# Designing a minibinder for sarcosine oxidase1 subunit gamma

Target, sarcosine oxidase1 subunit gamma (possibly one domain of it): MHNLQTITALGGATPRVDVFNHITITENDGVALACVAVRLGREAACRKVLKKLLGAVPETGRAVLHDPEAGFCMGPDQWMLGAPRVSHELIADQLKTLFGDNASVTEQSGAWVCFDITGAAMRNMCERLCAVPIRQMVAGDVRRTVIHQLGCFVIRRTADDHVRIFGPRASAATLHHALMTAAASTA

Starting binder: MLEQVQQADDGMSGVMTVAFEPLTAILNYLEREGKITKEQKEEKMRQMQAMKNAVKEFFKTLKEIVRNN

In silico complex, binder last:
Amino acid sequence: MHNLQTITALGGATPRVDVFNHITITENDGVALACVAVRLGREAACRKVLKKLLGAVPETGRAVLHDPEAGFCMGPDQWMLGAPRVSHELIADQLKTLFGDNASVTEQSGAWVCFDITGAAMRNMCERLCAVPIRQMVAGDVRRTVIHQLGCFVIRRTADDHVRIFGPRASAATLHHALMTAAASTA
Amino acid sequence: MLEQVQQADDGMSGVMTVAFEPLTAILNYLEREGKITKEQKEEKMRQMQAMKNAVKEFFKTLKEIVRNN
């Protein structure tokens, strides 16, 4: 089971890298994801587990860029947690043990595609893609947005010129095409 | 000529940024699990930084050579 060949969201054996002048778009197949949703009446207990795991609870519009586990707020009492896939391939099972009856934990690695955008023109590119206030976003800021009718999360990473985009995995090719078009027009 | 060098620089820099992030997370995980020591983790972190510096210097000097010829 764990030795089966994995296929990226774009259908390849290896993650795709597309390079433009001052922009690189990297398909990231290395993040394991799970959603943690608070169970009724367990809000404080769930937040206590999150704080122990991440060092802080991700608040609205924010991520905690912790290692090896990180997370961001998806909405009221809901978080997306992530870690390197190679160390956390069964992340939801690990988190179910940790959260116990305090939260519902759902595997999310197969629901999302992840693209990293880096480079000096990253902000110019993002302004062509979506309405997020990219120039005011600092490391750890997260915005839910729409990119070509696809609901996405845009996350400023630690590096100044680095943003991460999660979108629906079933629409990976559509999202990728939108990113490629914006990068080409910016480059 | 300079445009191709700049594109290679941008591509290499971007790939390194994205690749080194999970490698750092993996090293932190291995240390937490007792699989490596703090010293072993710090040595790998120094090696990653040395690679970033060397690549940056390579492209800086190559762009200068291309610009002057």

All structures and effects on binding described here are a model's predictions, and none was measured.

## The middle of the first helix and the His22 loop

Round 1 tested p.Glu21Ser against the target: a probable large impairment. Glu21, in the binder's first helix, had formed salt bridges with the target's Arg157 and Arg164, and with serine there the model could not place the binder reliably. Serine is short and uncharged, so it presumably could neither reach the arginines nor balance their charge. The starting design remained the template, the best design so far, on which each new round was built.

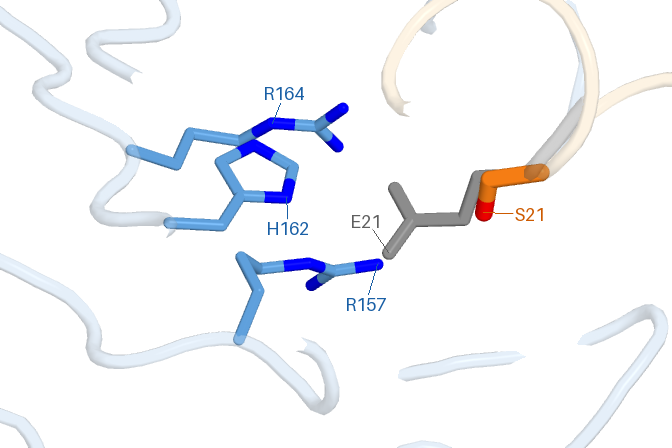
The p.Glu21Ser edit near the target's Arg157, His162 and Arg164, with the old side chain in gray, the new one in orange and target residues in blue. Here and below, any dashes link polar atoms that lie close in one sampled model; the text goes by what most predictions agree on, which may be fewer bonds.

In round 2, the p.Thr17Asn variant was predicted to bind more weakly than the template. The binder's Thr17 had rested against the target's Thr118 and His162, whereas asparagine only grazed Asp161. Threonine's compact, branched side chain and methyl group probably suited this patch better than a polar amide did. The edit was dropped.

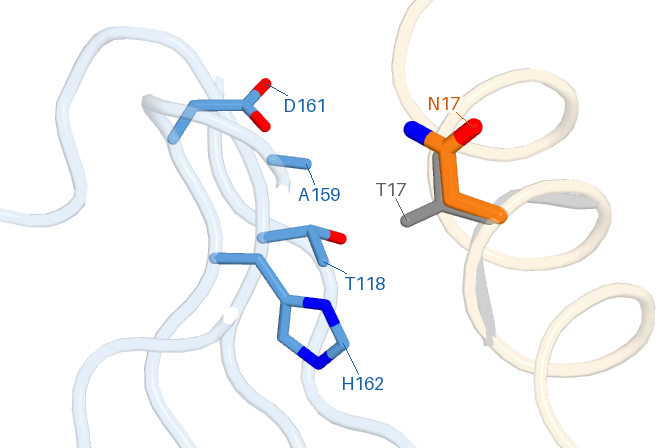
The p.Thr17Asn edit near the target's Thr118, Ala159, Asp161 and His162.

Per the model, p.Asp10Tyr in round 3 probably left affinity about the same. The binder's Asp10 had leaned on the target's His22 and hydrogen-bonded to that residue's backbone, while its own backbone bonded to the target's Thr24. Tyrosine kept the Thr24 bond, lay against Asn21 and His22, and made its own hydrogen bond to His22. The binder's Gln6 lost contact with His22, so gains and losses may have cancelled. The template kept Asp10.

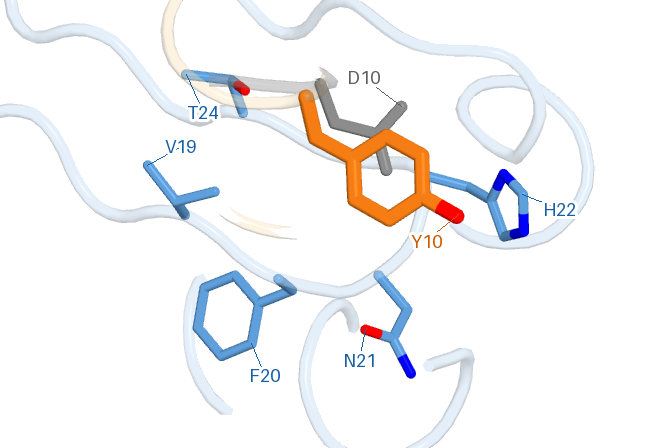
The p.Asp10Tyr edit beside the target's Val19, Phe20, Asn21, His22 and Thr24.

Round 4 brought p.Ser13Thr/p.Glu31Leu/p.Gln40Glu: a probable improvement. Binder positions 13 and 31 lay in the first helix and position 40 in the second, and none touched the target consistently before or after. The visible change was elsewhere, where the binder's Glu21 gained a hydrogen bond to the target's His162. The edits may have acted through the binder's own fold, but the contacts did not establish a cause or single out an edit. All three were carried forward in the new template.

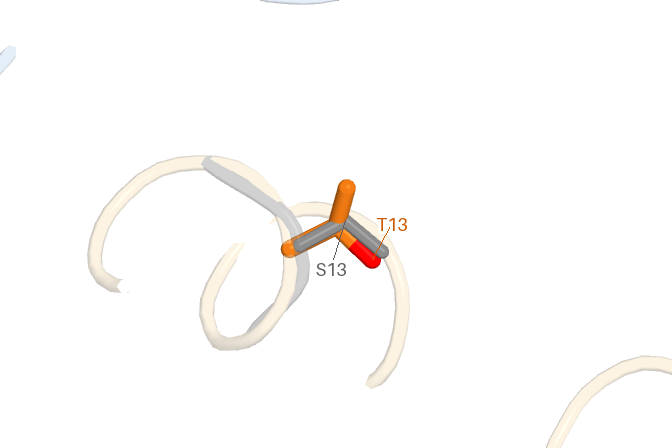
The p.Ser13Thr edit, with no target residue close enough to be drawn.

## The His22 and Asp67 loops

In round 5, the p.Gln6Glu/p.Asp10Lys/p.Tyr29Lys variant was expected to bind far more weakly than the template. At one end of the binding helix, Glu6 gave up the contact Gln6 had made with the target's His22. Lys10 switched from His22 to hydrogen bonds with Asn21, while keeping the backbone bond to Thr24. At the other end, the binder's Tyr29 had lain against the target's Pro68, Ser87 and His88, but lysine merely brushed Asp67.

The binder's Ala25 and Ile26 also came away from the target's Pro84, and Glu21 lost its bond to His162. A new salt bridge from the binder's Arg32 to the target's Asp67 did not compensate. Losing the broad aromatic ring at position 29 plausibly loosened that end, although the combined edits left the blame uncertain. None was kept.

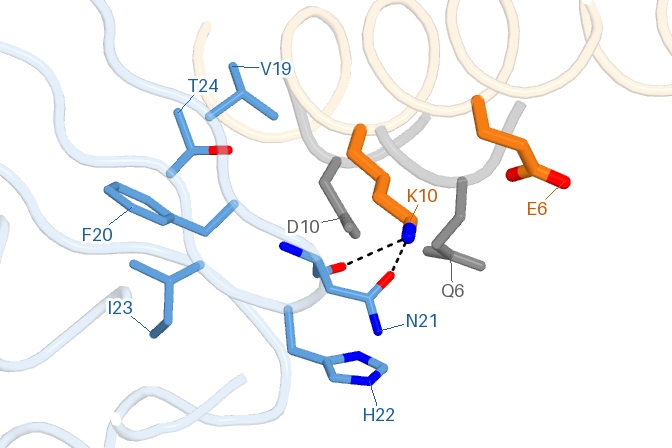
The p.Asp10Lys and p.Gln6Glu edits along the target's Val19 to Thr24.

According to the model, p.Arg32Ala in round 6 probably lowered affinity sharply. The binder's Arg32 had made a salt bridge with Glu69 in a target loop, and the alanine variant had no dependable placement. Alanine offers neither arginine's reach nor its charged guanidinium group, which may have helped secure this end of the helix. Arg32 stayed.

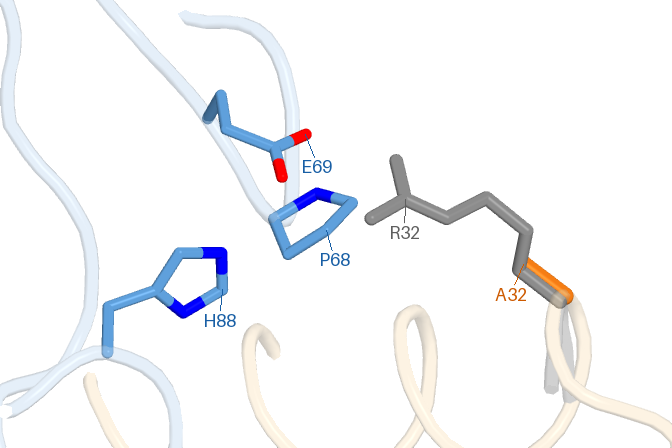
The p.Arg32Ala edit, laid onto the earlier design's pose, near the target's Pro68, Glu69 and His88.

Round 7 combined p.Gln6Glu/p.Gly11Ser/p.Asn28Asp: a probable large impairment. In the template, Gln6 met the target's His22, Gly11 lightly touched its Val19 and Thr24, and Asn28 sat against its Asp67. The variant's position on the target was too uncertain to read new contacts. Aspartate at binder position 28 could have been repelled by Asp67, and serine could have crowded the space beside Gly11, but neither idea was tested alone. The template was unchanged.

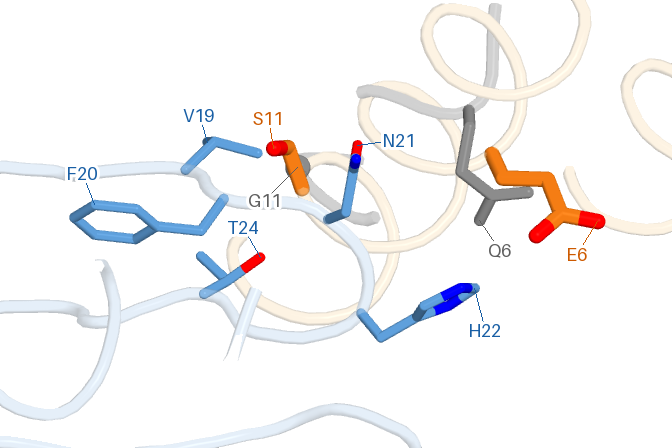
The p.Gln6Glu and p.Gly11Ser edits, laid onto the earlier design's pose, near the target's Val19, Asn21, His22 and Thr24.

Set against the template, round 8's p.Ala25Ile variant was predicted to bind much more weakly. The binder's Ala25 had nestled against the target's Asp67 and Pro84, and with isoleucine the model found no convincing arrangement of the complex. The likely reason was size: a bulky, branched side chain could prop the helix away from a surface that a methyl group already reached. Alanine was retained.

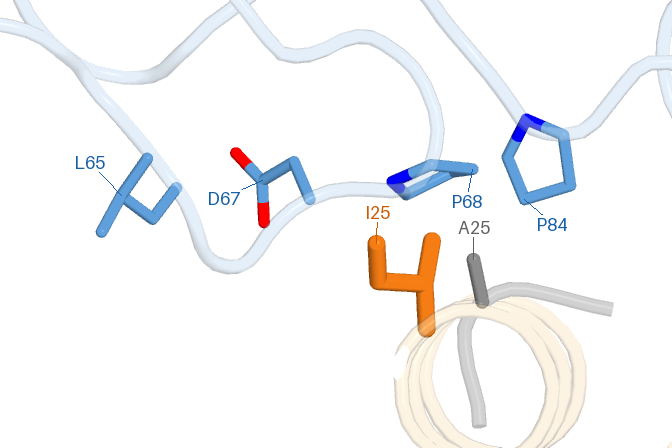
The p.Ala25Ile edit among the target's Leu65, Asp67, Pro68 and Pro84.

Per the model, p.Glu3Lys in round 9 probably did not alter affinity much. Glu3, near the binder's N terminus, had only skimmed the target's Asn21, and lysine made no lasting contact. Tolerance of a charge reversal suggested that this position lay outside the working interface. The edit was not adopted.

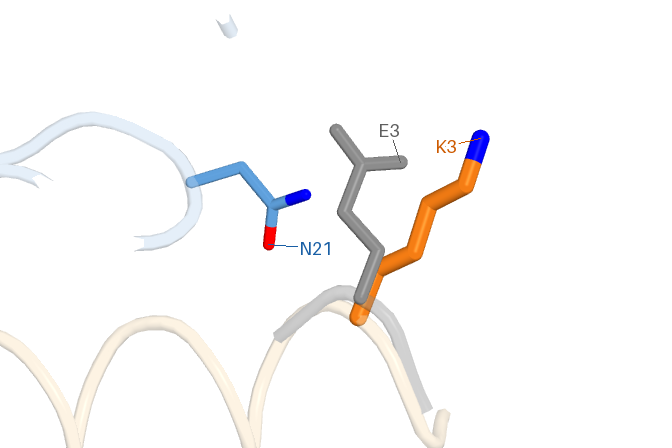
The p.Glu3Lys edit near the target's Asn21.

Round 10 introduced p.Gln6Met/p.Gly11Leu/p.Asn28Arg: a probable large impairment. These edits replaced the binder residues facing the target's His22, its Val19 and Thr24, and its Asp67, respectively, and the model again could not settle on a placement. Arginine might have been expected to complement Asp67, so charge repulsion there could not explain both this round and round 7. Both rounds added a side chain at Gly11, making crowding a possible shared cause, though an unproven one. The edits were discarded.

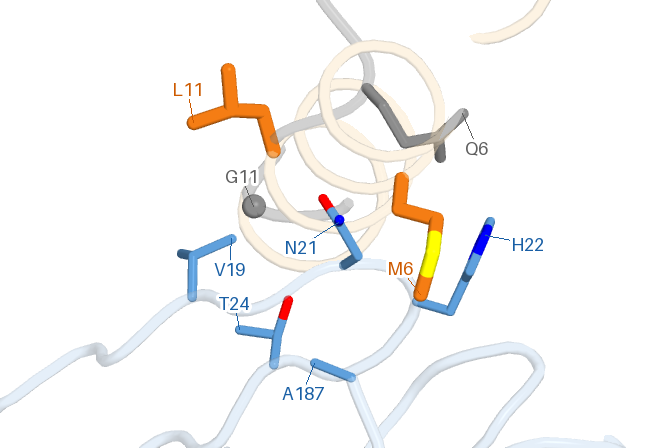
The p.Gln6Met and p.Gly11Leu edits, laid onto the earlier design's pose, near the target's Val19, Asn21, His22 and Thr24.

In round 11, the p.Arg32Lys variant was computed to bind far more weakly than the template. Lysine preserved the salt bridge to the target's Glu69, and the binder's Asn28 gained a hydrogen bond to Asp67, while Glu21 lost its bond to His162. These modest changes did not account for so large a drop. Together with round 6, the result suggested that positive charge was insufficient and that arginine's length or flat guanidinium group mattered. The template kept its arginine.

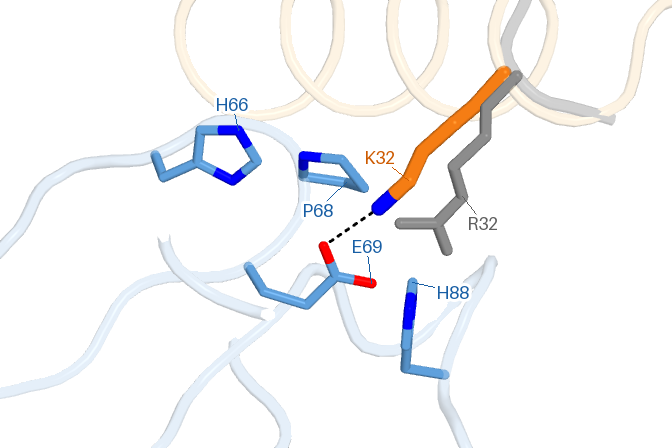
The p.Arg32Lys edit near the target's His66, Pro68, Glu69 and His88.

## The Pro84 strand and the Thr118 patch

The model indicated that p.Pro22Gln in round 12 probably boosted affinity greatly. Pro22, within the binder's first helix, had made only slight contact with the target's Pro84. Glutamine settled against Pro84 and hydrogen-bonded to the backbone of the target's Gly30. Proline lacks the backbone NH needed for regular helical bonding, so the edit may have both steadied the helix and supplied an amide that could reach the target.

The bond between the binder's Glu21 and the target's His162 disappeared here too, which suggested it was dispensable. This variant became the template.

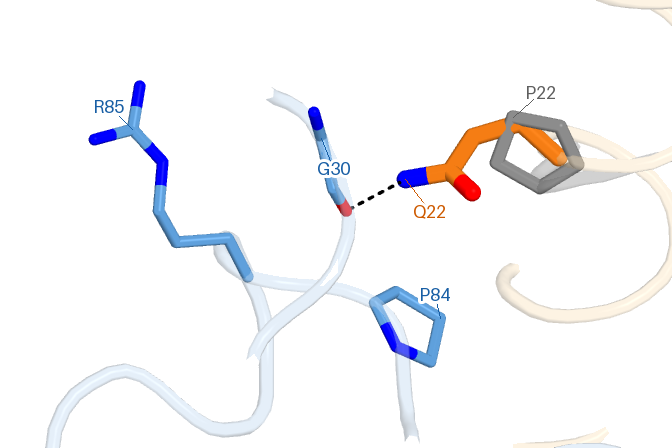
The p.Pro22Gln edit beside the target's Gly30, Pro84 and Arg85.

Round 13 tested p.Val18Lys: a probable large impairment. The binder's Val18 had fitted against the target's Thr26 and Asp116. Lysine kept Thr26, reached the target's Asn28 and hydrogen-bonded to the backbone of Glu27, but lost Asp116 despite their opposite charges. A compact nonpolar group apparently suited this spot better than a long, charged one, even with the added bond. Valine stayed.

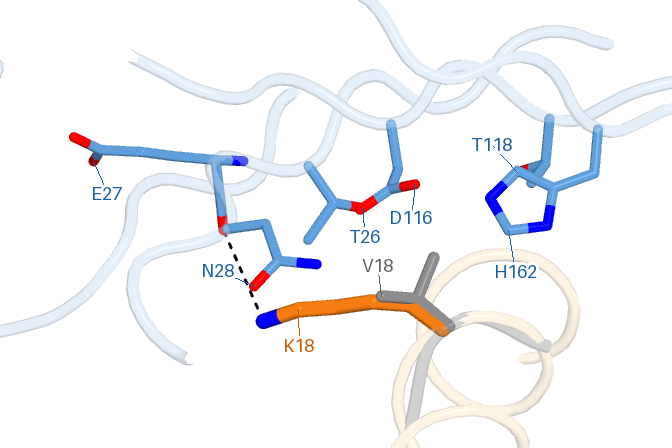
The p.Val18Lys edit near the target's Thr26, Glu27, Asn28, Asp116 and Thr118.

Compared with the template, round 14's p.Asp10Ile/p.Glu21Tyr/p.Tyr29Phe variant was predicted to bind much more weakly. Ile10 lay against the target's Val19, Asn21 and His22 and kept the backbone bond to Thr24, but lost the hydrogen bond to His22. Phe29 preserved tyrosine's contacts with Pro68, Ser87 and His88. Tyr21 gave up the salt bridges to Arg157 and Arg164 and only grazed Thr158.

Elsewhere, the binder's Gln6, Thr17 and Val18 lost the target's His22, His162 and Thr26, respectively, although the binder's Asn28 gained a hydrogen bond to Asp67. Given round 1, removing Glu21 was the leading suspect, but the other edits could have contributed. None was carried forward.

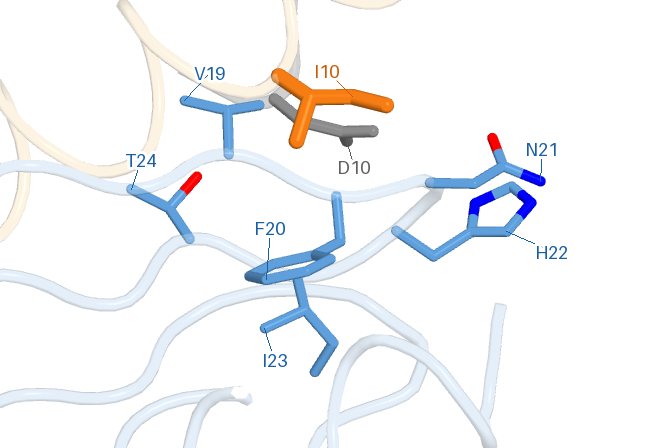
The p.Asp10Ile edit along the target's Val19 to Thr24.

Per the model, p.Gly14Ala/p.Thr17Ile/p.Thr24Asn in round 15 probably cut affinity severely. In the template, Gly14 had skimmed the target's Thr24 and Thr118, Thr17 had met Thr118 and His162, and the binder's Thr24 had brushed Asp67. The variant sat differently on the target, with Ala14 just reaching Thr106 and Gln108, Ile17 against Cys35, and Asn24 grazing Arg144. The binder's Val15 also left the target's Val17. Extra bulk at positions 14 and 17 may have prevented the original close fit, though no edit was isolated. The template stood.

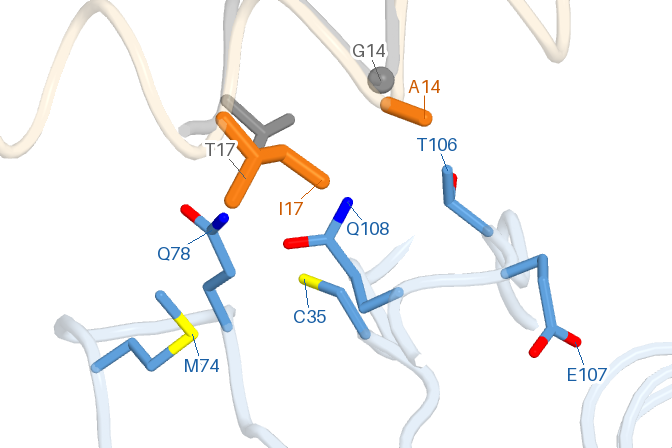
The p.Thr17Ile and p.Gly14Ala edits, with the old binder laid onto the new pose, near the target's Cys35, Thr106 and Gln108.

## The arginine pair and the surrounding loops

Round 16 tested p.Glu21Ala: a probable large impairment. The salt bridges to the target's Arg157 and Arg164 vanished, alanine found no stable partner, and the binder moved on the target. Since alanine favors helices, a weaker helix was an unlikely explanation. As with serine, the missing carboxylate seemed the better one, and Glu21 was retained.

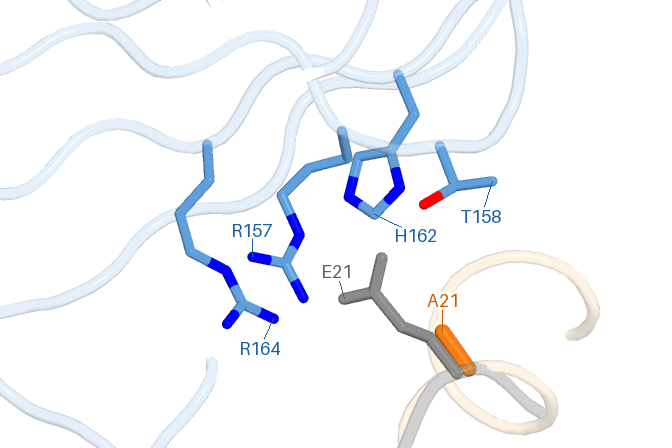
The p.Glu21Ala edit near the target's Arg157, Thr158, His162 and Arg164.

In round 17, the p.Glu21Asn/p.Gln22Gly/p.Tyr29Arg variant was expected to bind far more weakly than the template. It removed the acid that paired with the target's arginines, the amide that reached Gly30, and the ring that met Pro68, Ser87 and His88. No trustworthy placement emerged. The loss of Glu21 might have sufficed, and glycine could also have loosened the helix, so the round said little about each edit separately. All were dropped.

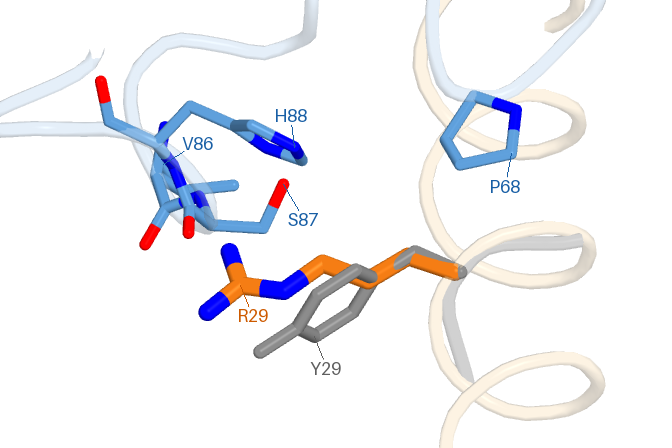
The p.Tyr29Arg edit, laid onto the earlier design's pose, near the target's Pro68, Val86, Ser87 and His88.

According to the model, p.Gln6Glu/p.Asp10Tyr/p.Gln22Phe in round 18 probably lowered affinity. Glu6 lost the target's His22, while Tyr10 made the same contacts as in round 3. Phe22 lay against the target's Pro84 and Val86 but could not replace glutamine's hydrogen bond to Gly30, and the binder's Val18 lost the target's Thr26. Because Tyr10 and the loss of the Gln6 contact had been tolerated on the starting design, position 22 was a plausible cause, although the new charge at position 6 could not be excluded. The edits were not kept.

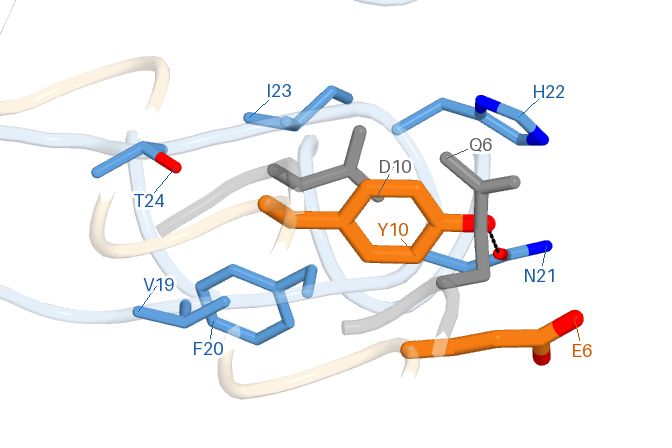
The p.Asp10Tyr and p.Gln6Glu edits along the target's Val19 to Thr24.

## What the target wants from a binder

The best design overall came from round 12 and carried p.Ser13Thr/p.Pro22Gln/p.Glu31Leu/p.Gln40Glu. It was predicted to bind far better than the starting design, and its interface was modelled with confidence.

Final binder: MLEQVQQADDGMTGVMTVAFEQLTAILNYLLREGKITKEEKEEKMRQMQAMKNAVKEFFKTLKEIVRNN

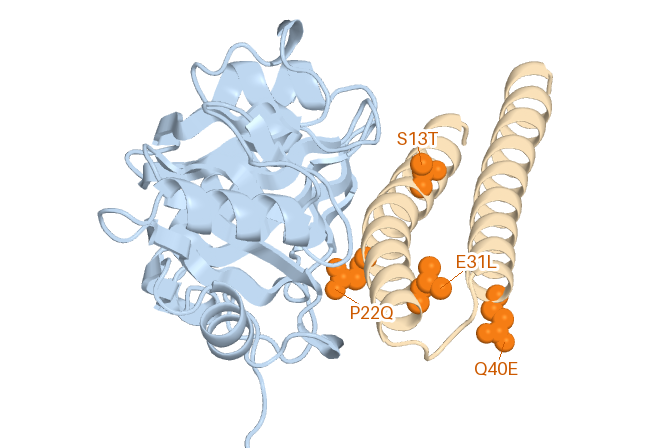
The whole final complex, with the target in pale blue, the binder in pale orange and the side chains that differ from the start as orange spheres.

The predictions favored an interface carried by the binder's first helix, with glutamate at position 21 facing the target's Arg157 and Arg164, and arginine specifically at position 32 facing Glu69. At position 22 they favored glutamine, whose amide reached the target's Gly30 backbone. Compact side chains suited the close contacts: the binder's Thr17 against Thr118 and His162, Val18 against Thr26 and Asp116, and Ala25 against Asp67 and Pro84.

Evidence was weaker for an aromatic ring at binder position 29, glycines at 11 and 14, and asparagine at 28, since these changed only in combinations. The binder's Val15 and Ile26 supplied nonpolar contacts but were never varied. Position 3 tolerated lysine and position 10 tyrosine, neither with a predicted gain.

The predictions argued against removing the acid at binder position 21, exchanging Arg32 even for lysine, restoring proline at 22, adding bulk at 25, or placing asparagine at 17 or lysine at 18. They favored preserving the close fit of the helix over collecting extra hydrogen bonds at its expense.